# Reading a nanobody's interface with a Kazal-like domain

The surface covered here belongs to a Kazal-like domain-containing protein from oysters (Ostreidae). It spans a loop rich in methionine and tryptophan, a short strand, one face of a helix and an acidic stretch near the C-terminus. The binder is a nanobody that meets it with CDR loops and framework residues.

Target: MKTAFIFIVLFAYVCCVDQSTHCNMVCPMSWIPLCGSDGHTYSNECELRVTNCLQKSNIVKVRSGTCDTDTVG

Starting binder: QVQLQESGGGLVQAGGSLRLSCAASGRISRIYFMGWYRQAPGKERELVATIFSSGVTIYADSVRGRFTIARDNAKNTVYLQMNSLNPEDTAVYYCNAGIRLRDSDDAGMYWGQGTQVTVSS

Predicted starting complex, target first:
């Protein structure tokens, strides 16, 4: 097995990921809070998406409202 | 009621540094996050950096490695250290925070008045 094949596959994967998106940093100034799967409170869904884009993460909304222990829908 | 007060803006030459401060005061029970947005003329307000209550930080790609956000929990104050400034960093910088009020289960998002940063070539 040639090391050149391994480098080509890894390089192509990284190049595709790097070329896929530019993170749009513009979000509405609305307060529609949500709790992310990372345990952080986000001001709205746009801020969660920006965070995922910048960190290349897959944080999902686990519930509406802040991450307090209160019952929030 | 909550107030956010920014300071530290001004005029600086390219390659220079500034440190912005934002102090939160009022009926604060909990701060979920504090952060900085900026708005250049004719553009919409965009995220620069956020610090969560855990201490985790997020930076826009355009400022990563040049800007550092830090929080002094005892003073409910966030700082933005801005190094290696260039003219594209020229904007009004706004502090924001997600805050739960004392005496309430409600939380809200609060904004400062903005502080001008101007980077000349």
């Amino acid at each position: 097995m040639k090391t050149a094949f391994i480098f080509i596959v890894l390089f192509a994967y990284v190049c595709c990921v790097d070329q896929s998106t530019h993170c749009n940093m513009v979000c509405p100034m609305s307060w529609i809070p949500l709790c992310g799967s990372d345990g952080h409170t986000y001001s709205n869904e746009c801020e969660l998406r920006v965070t995922n884009c910048l960190q290349k993460s897959n944080i999902v909304k686990v519930r509406s409202g802040t991450c307090d222990t209160d019952t929030v829908g | 009621q909550v107030q956010l007060q920014e300071s530290g803006g001004g005029l600086v030459q390219a390659g220079g540094s500034l440190r912005l401060s934002c102090a939160a005061s009022g009926r604060i029970s909990r701060i979920y996050f504090m952060g900085w947005y900026r708005q250049a003329p004719g553009k919409e307000r965009e995220l620069v950096a956020t610090i969560f209550s855990s201490g985790v930080t997020i930076y826009a790609d355009s400022v990563r490695g040049r800007f550092t956000i830090a929080r002094d929990n005892a003073k409910n104050t966030v700082y933005l250290q801005m190094n290696s400034l260039n003219p594209e960093d020229t904007a009004v910088y706004y502090c924001n925070a997600g805050i739960r009020l004392r005496d309430s289960d409600d939380a809200g998002m609060y904004w400062g008045q903005g502080t001008q940063v101007t980077v000349s070539s």

All structures and outcomes here are computed, and none has been measured. Numbering is sequential along each chain, without an antibody scheme. Each step edits the running best, initially the starting binder, and edited positions always belong to the binder. Edits come in pairs, so individual contributions can only be inferred.

## Step 1

Editing G to V at position 98 and A to I at position 107 is likely, relative to the running best, very detrimental to binding. In CDR3, G98 grazes the target's W31, while A107 packs against it and makes a backbone hydrogen bond. The variant has no reliable pose, perhaps because branched hydrocarbon side chains crowd this spot.

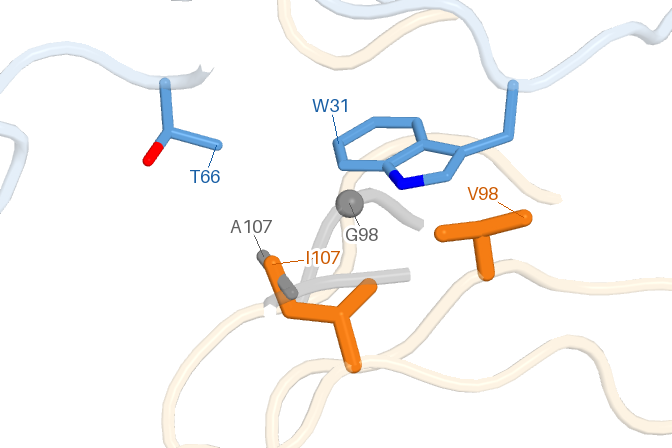
G to V at 98 and A to I at 107 near target W31 and T66, with old side chains gray, new ones orange and target residues blue. The close-ups each come from a single predicted structure, whose polar contacts are dashed; some don't hold up in repeat predictions, and the text doesn't count them.

## Step 2

The variant with F to T at position 33 and Y to W at position 59 is set against the running best, and its predicted binding is inferior. F33 in CDR1 rests on the target's W31 and S43, whereas Y59 in CDR2 only brushes target L54. The new pose is uncertain, but threonine probably cannot replace the ring's broad surface.

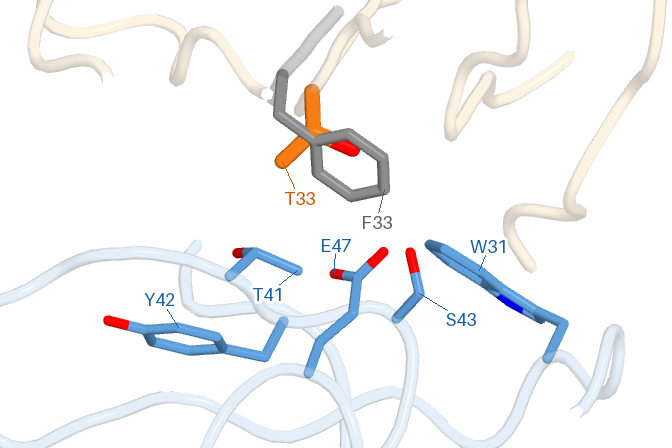
F to T at 33, with target W31, T41, Y42, S43 and E47.

## Step 3

With F to M at position 52 and R to G at position 100, the binder is predicted to underperform the running best. F52 in CDR2 lies against the target's H40 and Y42, and R100 in CDR3 forms a salt bridge with target D68. The variant docks differently, with M52 on target E47 and V50, and G100 skimming target C27 and M29. Losing the charge pair may help dislodge it.

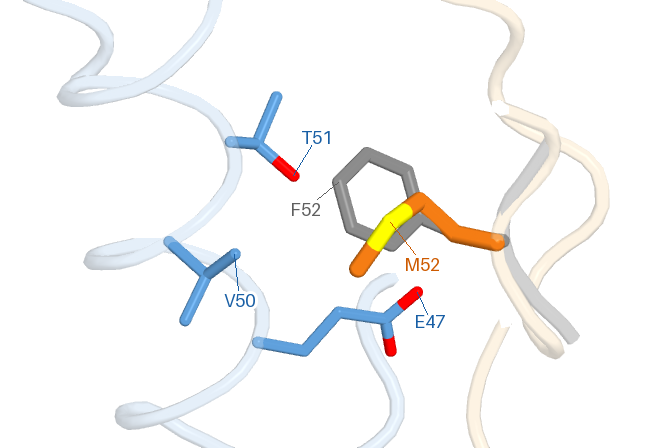
F to M at 52 near target E47, V50 and T51, with the old binder laid onto the new pose.

## Step 4

Grafting on R to K at position 30 and G to M at position 108 improves the modelled grip. In CDR1, R30's salt bridge with target D68 gives way to simple packing by K30. In CDR3, M108 has only marginal contact with target W31, as glycine did. These contacts do not explain the gain. Both edits enter the running best.

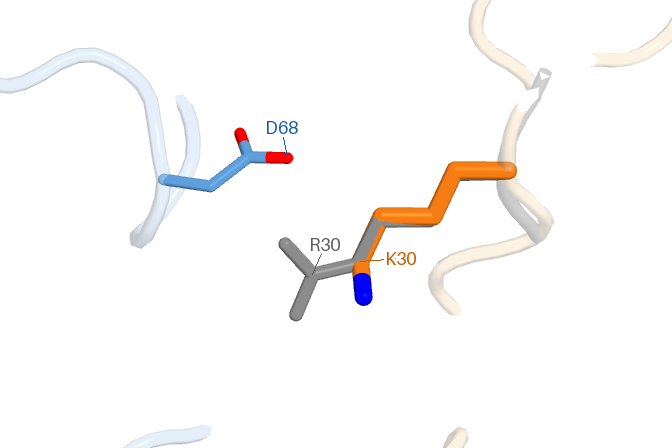
R to K at 30, beside target D68.

## Step 5

Editing Y to H at position 32 and S to L at position 54 is expected to harm binding greatly. Y32 in CDR1 packs on the target's T41, T66 and D68 and hydrogen bonds to D68. S54 in CDR2 hydrogen bonds to target H40. No dependable pose emerges, plausibly because histidine lacks tyrosine's reach and leucine has no hydroxyl.

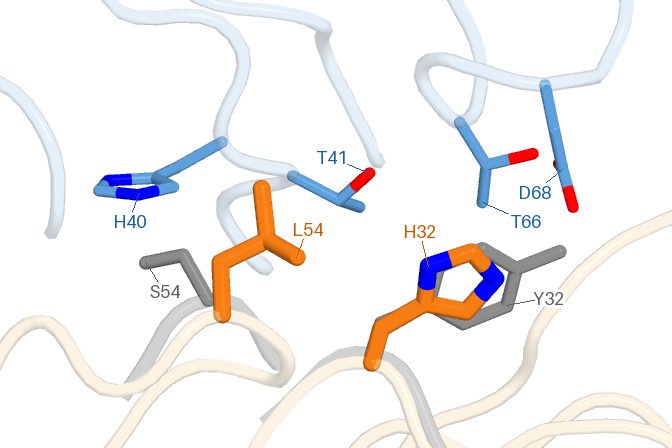
Y to H at 32 and S to L at 54, laid onto the earlier pose near target H40, T41, T66 and D68.

## Step 6

The variant with K to L at position 30 and Y to F at position 32 shows far inferior computed binding. Both original residues touch the target's D68. The edits remove a positive charge and a hydroxyl beside that carboxylate, which may be why the binder cannot be placed with confidence.

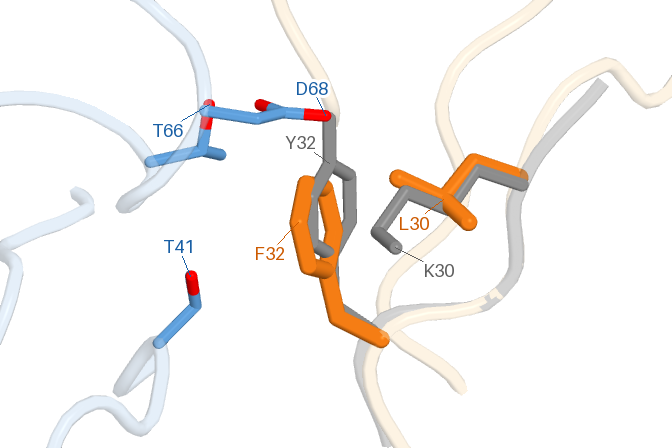
K to L at 30 and Y to F at 32, laid onto the earlier pose near target T41, T66 and D68.

## Step 7

Carrying Y to L at position 32 and V to L at position 56, the binder is predicted to fall far short of the running best. V56 in CDR2 packs on the target's H40, and leucine keeps its hydrophobic character. At 32, both the ring and the hydrogen bond donor for target D68 disappear. That seems the likelier problem, though the pose is unresolved.

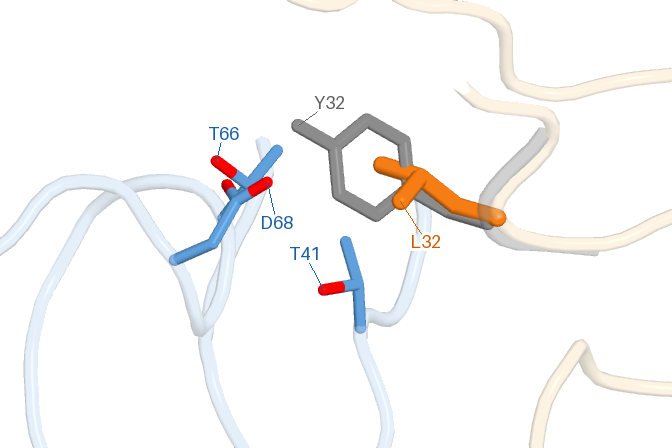
Y to L at 32, laid onto the earlier pose near target T41, T66 and D68.

## Step 8

Grafting on F to A at position 33 and M to L at position 108 greatly loosens the modelled grip. M108 hardly meets the target's W31, while F33 packs against W31 and S43. There is no trustworthy new pose, but a methyl group would presumably leave a gap where the ring sits.

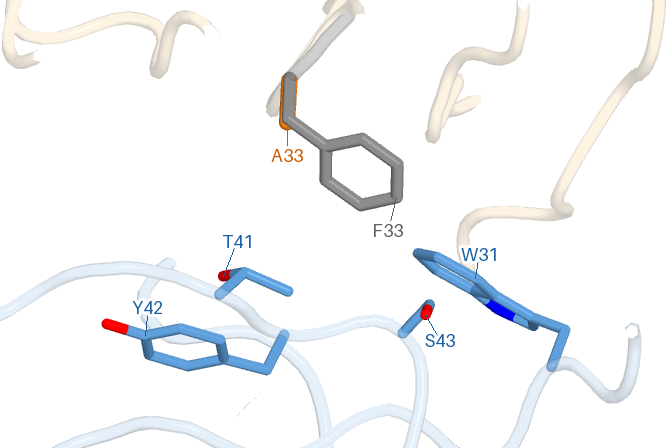
F to A at 33, with target W31, T41, Y42 and S43.

## Step 9

Editing F to S at position 33 and M to V at position 108 is likely very detrimental to binding, and the pose is again uncertain. Small, polar serine offers the target's W31 little to pack against. Valine's branching might also disturb CDR3, despite that position's slight contact with the target.

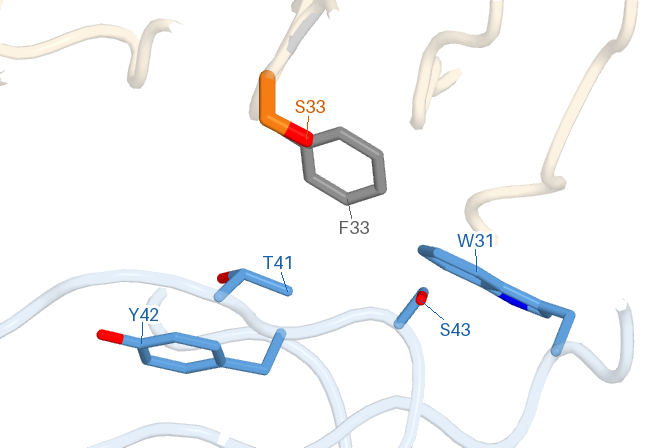
F to S at 33, with target W31, T41, Y42 and S43.

## Step 10

Set against the running best, the variant with S to F at position 54 and G to D at position 98 is far inferior in predicted binding. Phenylalanine cannot keep serine's hydrogen bond to target H40, and aspartate adds bulk and charge near target W31. Either could account for the lack of a settled pose.

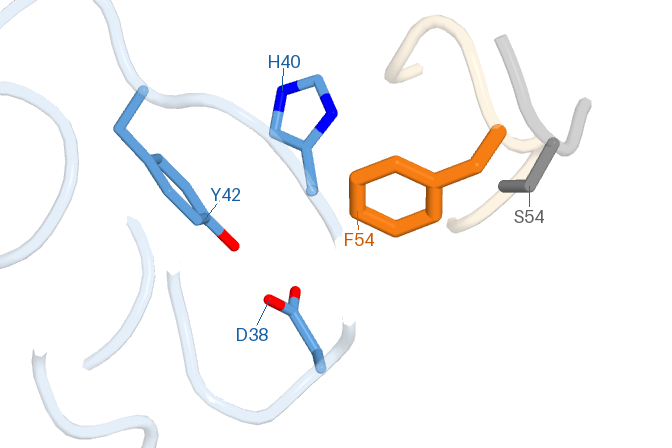
S to F at 54, with target D38, H40 and Y42.

## Step 11

With F to K at position 52 and A to T at position 107, the binder is predicted to outperform the running best. K52 keeps the packing on the target's H40 and Y42, and adds a hydrogen bond to the backbone of target T41 and a salt bridge with target E47. Lysine seems to suit this site because its hydrocarbon stem packs while its charged tip finds polar partners.

T107 keeps alanine's contacts with target W31, adds another hydrogen bond to it and packs on target T66. Elsewhere, the binder's Y32 gains a hydrogen bond to T66, while its Y37 loses one to E47. Binder I58 and M109 stop packing on target Q55 and M29, respectively. Both edits are carried forward.

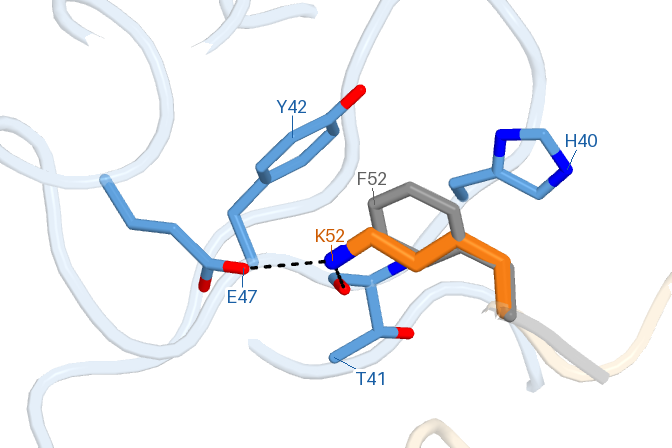
F to K at 52, with target H40, T41, Y42 and E47.

## Step 12

Grafting on Y to H at position 59 and M to F at position 109 sharply weakens the modelled grip. H59 stays at the fringe of target L54, like tyrosine. In CDR3, F109 keeps methionine's packing on target W31 and S43 and adds target M29. The contacts leave the loss unexplained: touching more of the target does not ensure a better prediction.

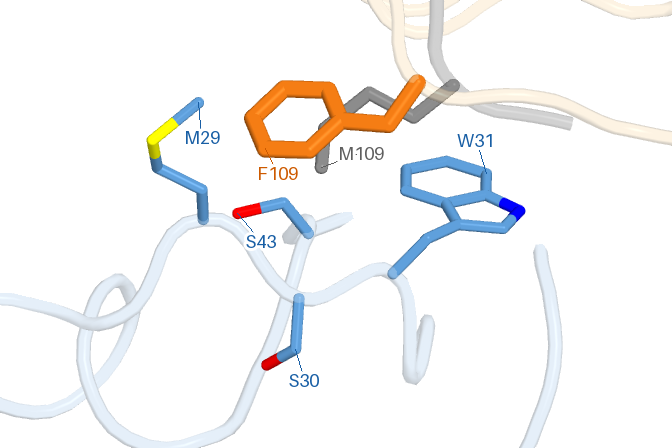
M to F at 109, with target M29, S30, W31 and S43.

## Step 13

Editing Y to F at position 32 and F to V at position 33 is expected to be very harmful to binding. F32 still packs on the target's T41 and T66, but loses contact with D68 and the hydrogen bond to T66. V33 merely grazes target W31, S43 and their neighbours. Binder M109 also leaves target S43, though binder I58 gains target L54. The missing hydroxyl at 32 and the missing ring at 33 may both matter.

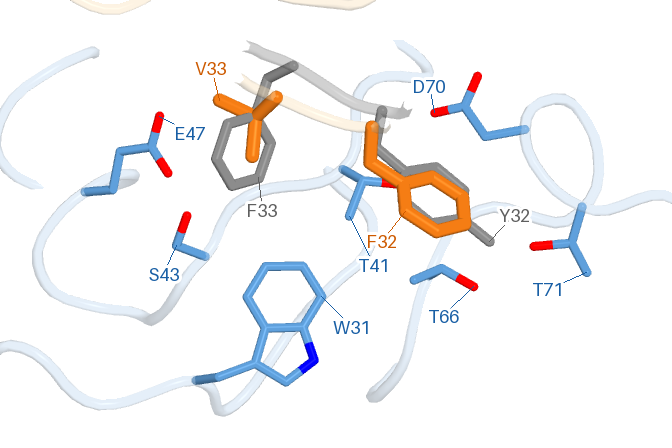
Y to F at 32 and F to V at 33, with target W31, T41, S43, E47, T66, D70 and T71.

## Step 14

The variant with M to I at position 108 and M to N at position 109 proves far inferior in computed binding, with no credible pose. M108 is peripheral, but M109 lies against the target's W31 and S43. Shorter, polar asparagine is probably a poor substitute there.

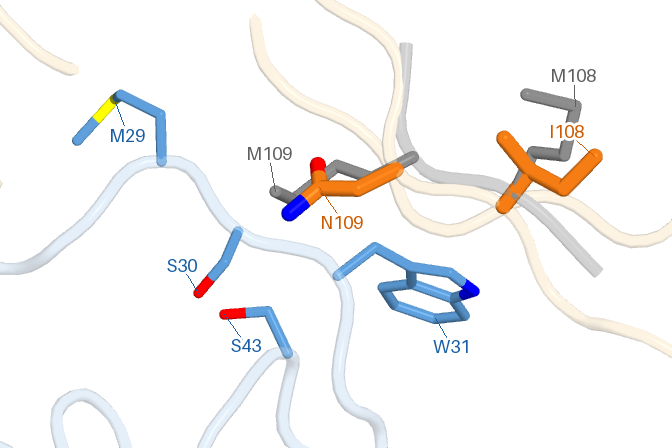
M to I at 108 and M to N at 109, laid onto the earlier pose near target M29, S30, W31 and S43.

## Step 15

Carrying F to S at position 33 and V to M at position 56, the binder is predicted to trail the running best by a wide margin. M56 packs on target H40 as valine does. S33 has no lasting contact with the target, which points to the lost packing on W31 and S43 as the likelier cause.

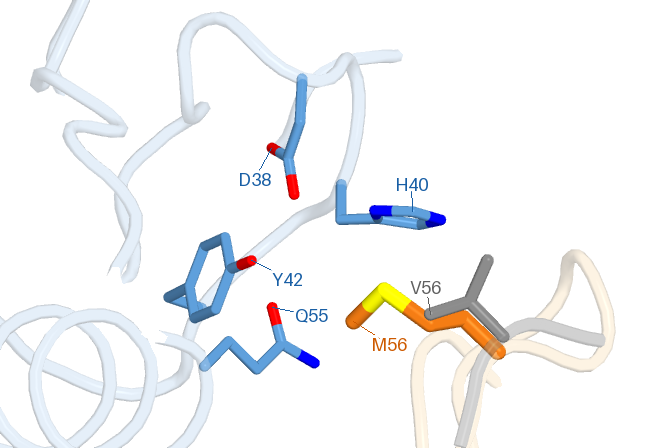
V to M at 56, with target D38, H40, Y42 and Q55.

## Step 16

Grafting on R to K at position 100 and T to I at position 107 greatly loosens the modelled grip and leaves the pose in doubt. Lysine keeps the charge but may not reproduce arginine's salt bridge geometry with target D68. Isoleucine is larger than threonine and offers target W31 no side-chain hydrogen bond.

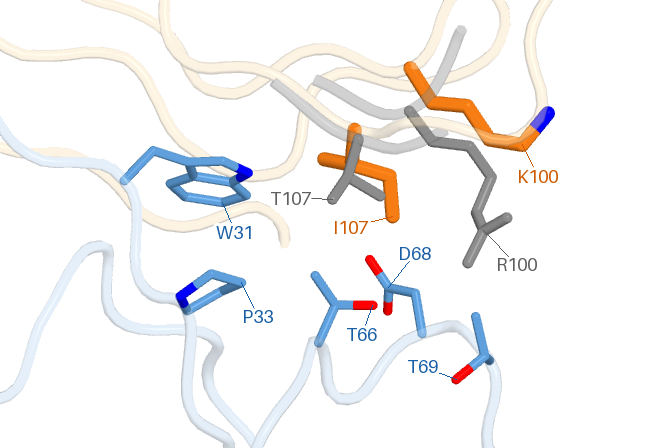
R to K at 100 and T to I at 107, with target W31, P33, T66, D68 and T69.

## Step 17

Editing F to Y at position 33 and R to N at position 100 is likely very detrimental to binding. Y33 preserves the packing on target W31 and S43, while binder M109 shifts from target S43 toward M29 and S30. Neutral N100 scarcely reaches target D68, so the lost salt bridge is the leading suspect.

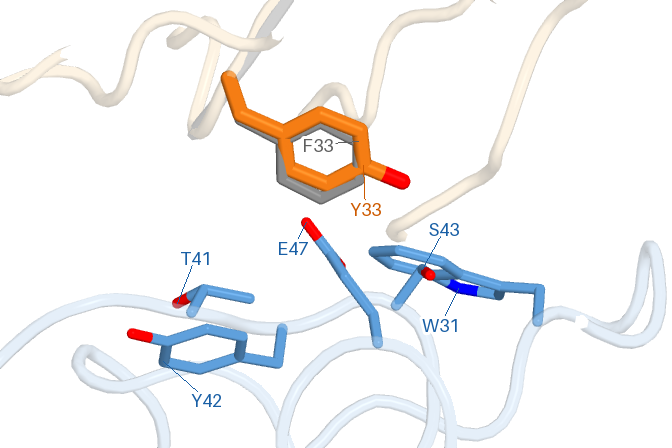
F to Y at 33, with target W31, T41, Y42, S43 and E47.

## Step 18

The variant with T to S at position 57 and G to Y at position 98 is far inferior to the running best in predicted binding. T57 in CDR2 only skims target Q55, and G98 only skims target W31. No firm pose results. As with valine and aspartate, the loop may be unable to accommodate a side chain at 98.

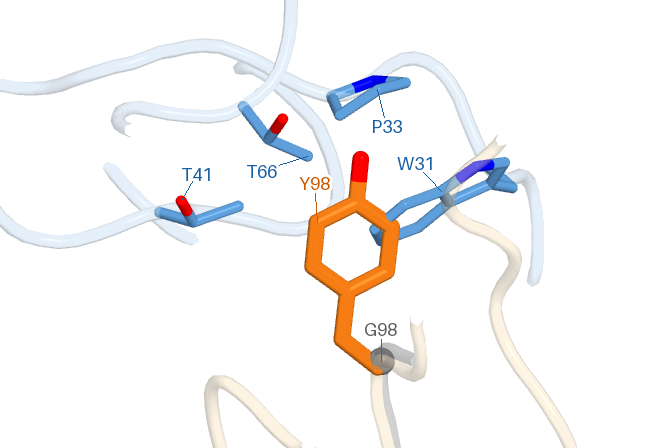
G to Y at 98, laid onto the earlier pose near target W31, P33, T41 and T66.

## What this target wants

The overall best is the design from step 11, which carries K30, K52, T107 and M108. Its modelled interface is confident, and its predicted binding is far better than the starting binder's.

Final binder: QVQLQESGGGLVQAGGSLRLSCAASGRISKIYFMGWYRQAPGKERELVATIKSSGVTIYADSVRGRFTIARDNAKNTVYLQMNSLNPEDTAVYYCNAGIRLRDSDDTMMYWGQGTQVTVSS

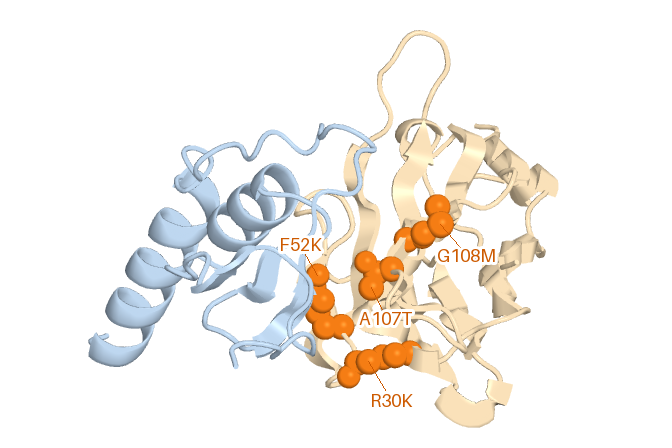
The final complex, with the target pale blue, the binder pale orange and side chains that differ from the start as orange spheres.

The predictions favor surrounding the target's W31 with an aromatic ring at binder position 33, a flexible methionine at 109 and a small, hydroxyl-bearing threonine at 107. Toward target T66 and D68, they favor tyrosine at 32 for both packing and hydrogen bonding, with arginine at 100 supplying the salt bridge to D68.

Along the target's strand, they favor lysine at 52, which also reaches E47 on the helix, and a serine hydroxyl at 54 for H40. Binder V56 and I58 add hydrophobic packing on target H40 and T51. Framework residues 44 to 47 and W111, never edited here, cover the target's M25, V26 and M29.

The predictions argue against shrinking the side chain at 33, removing the hydroxyl at 32 or 54, or replacing G98, R100 or M109. They also disfavor isoleucine at 107 and branched side chains at 108. Each of these preferences comes from paired edits and remains an inference.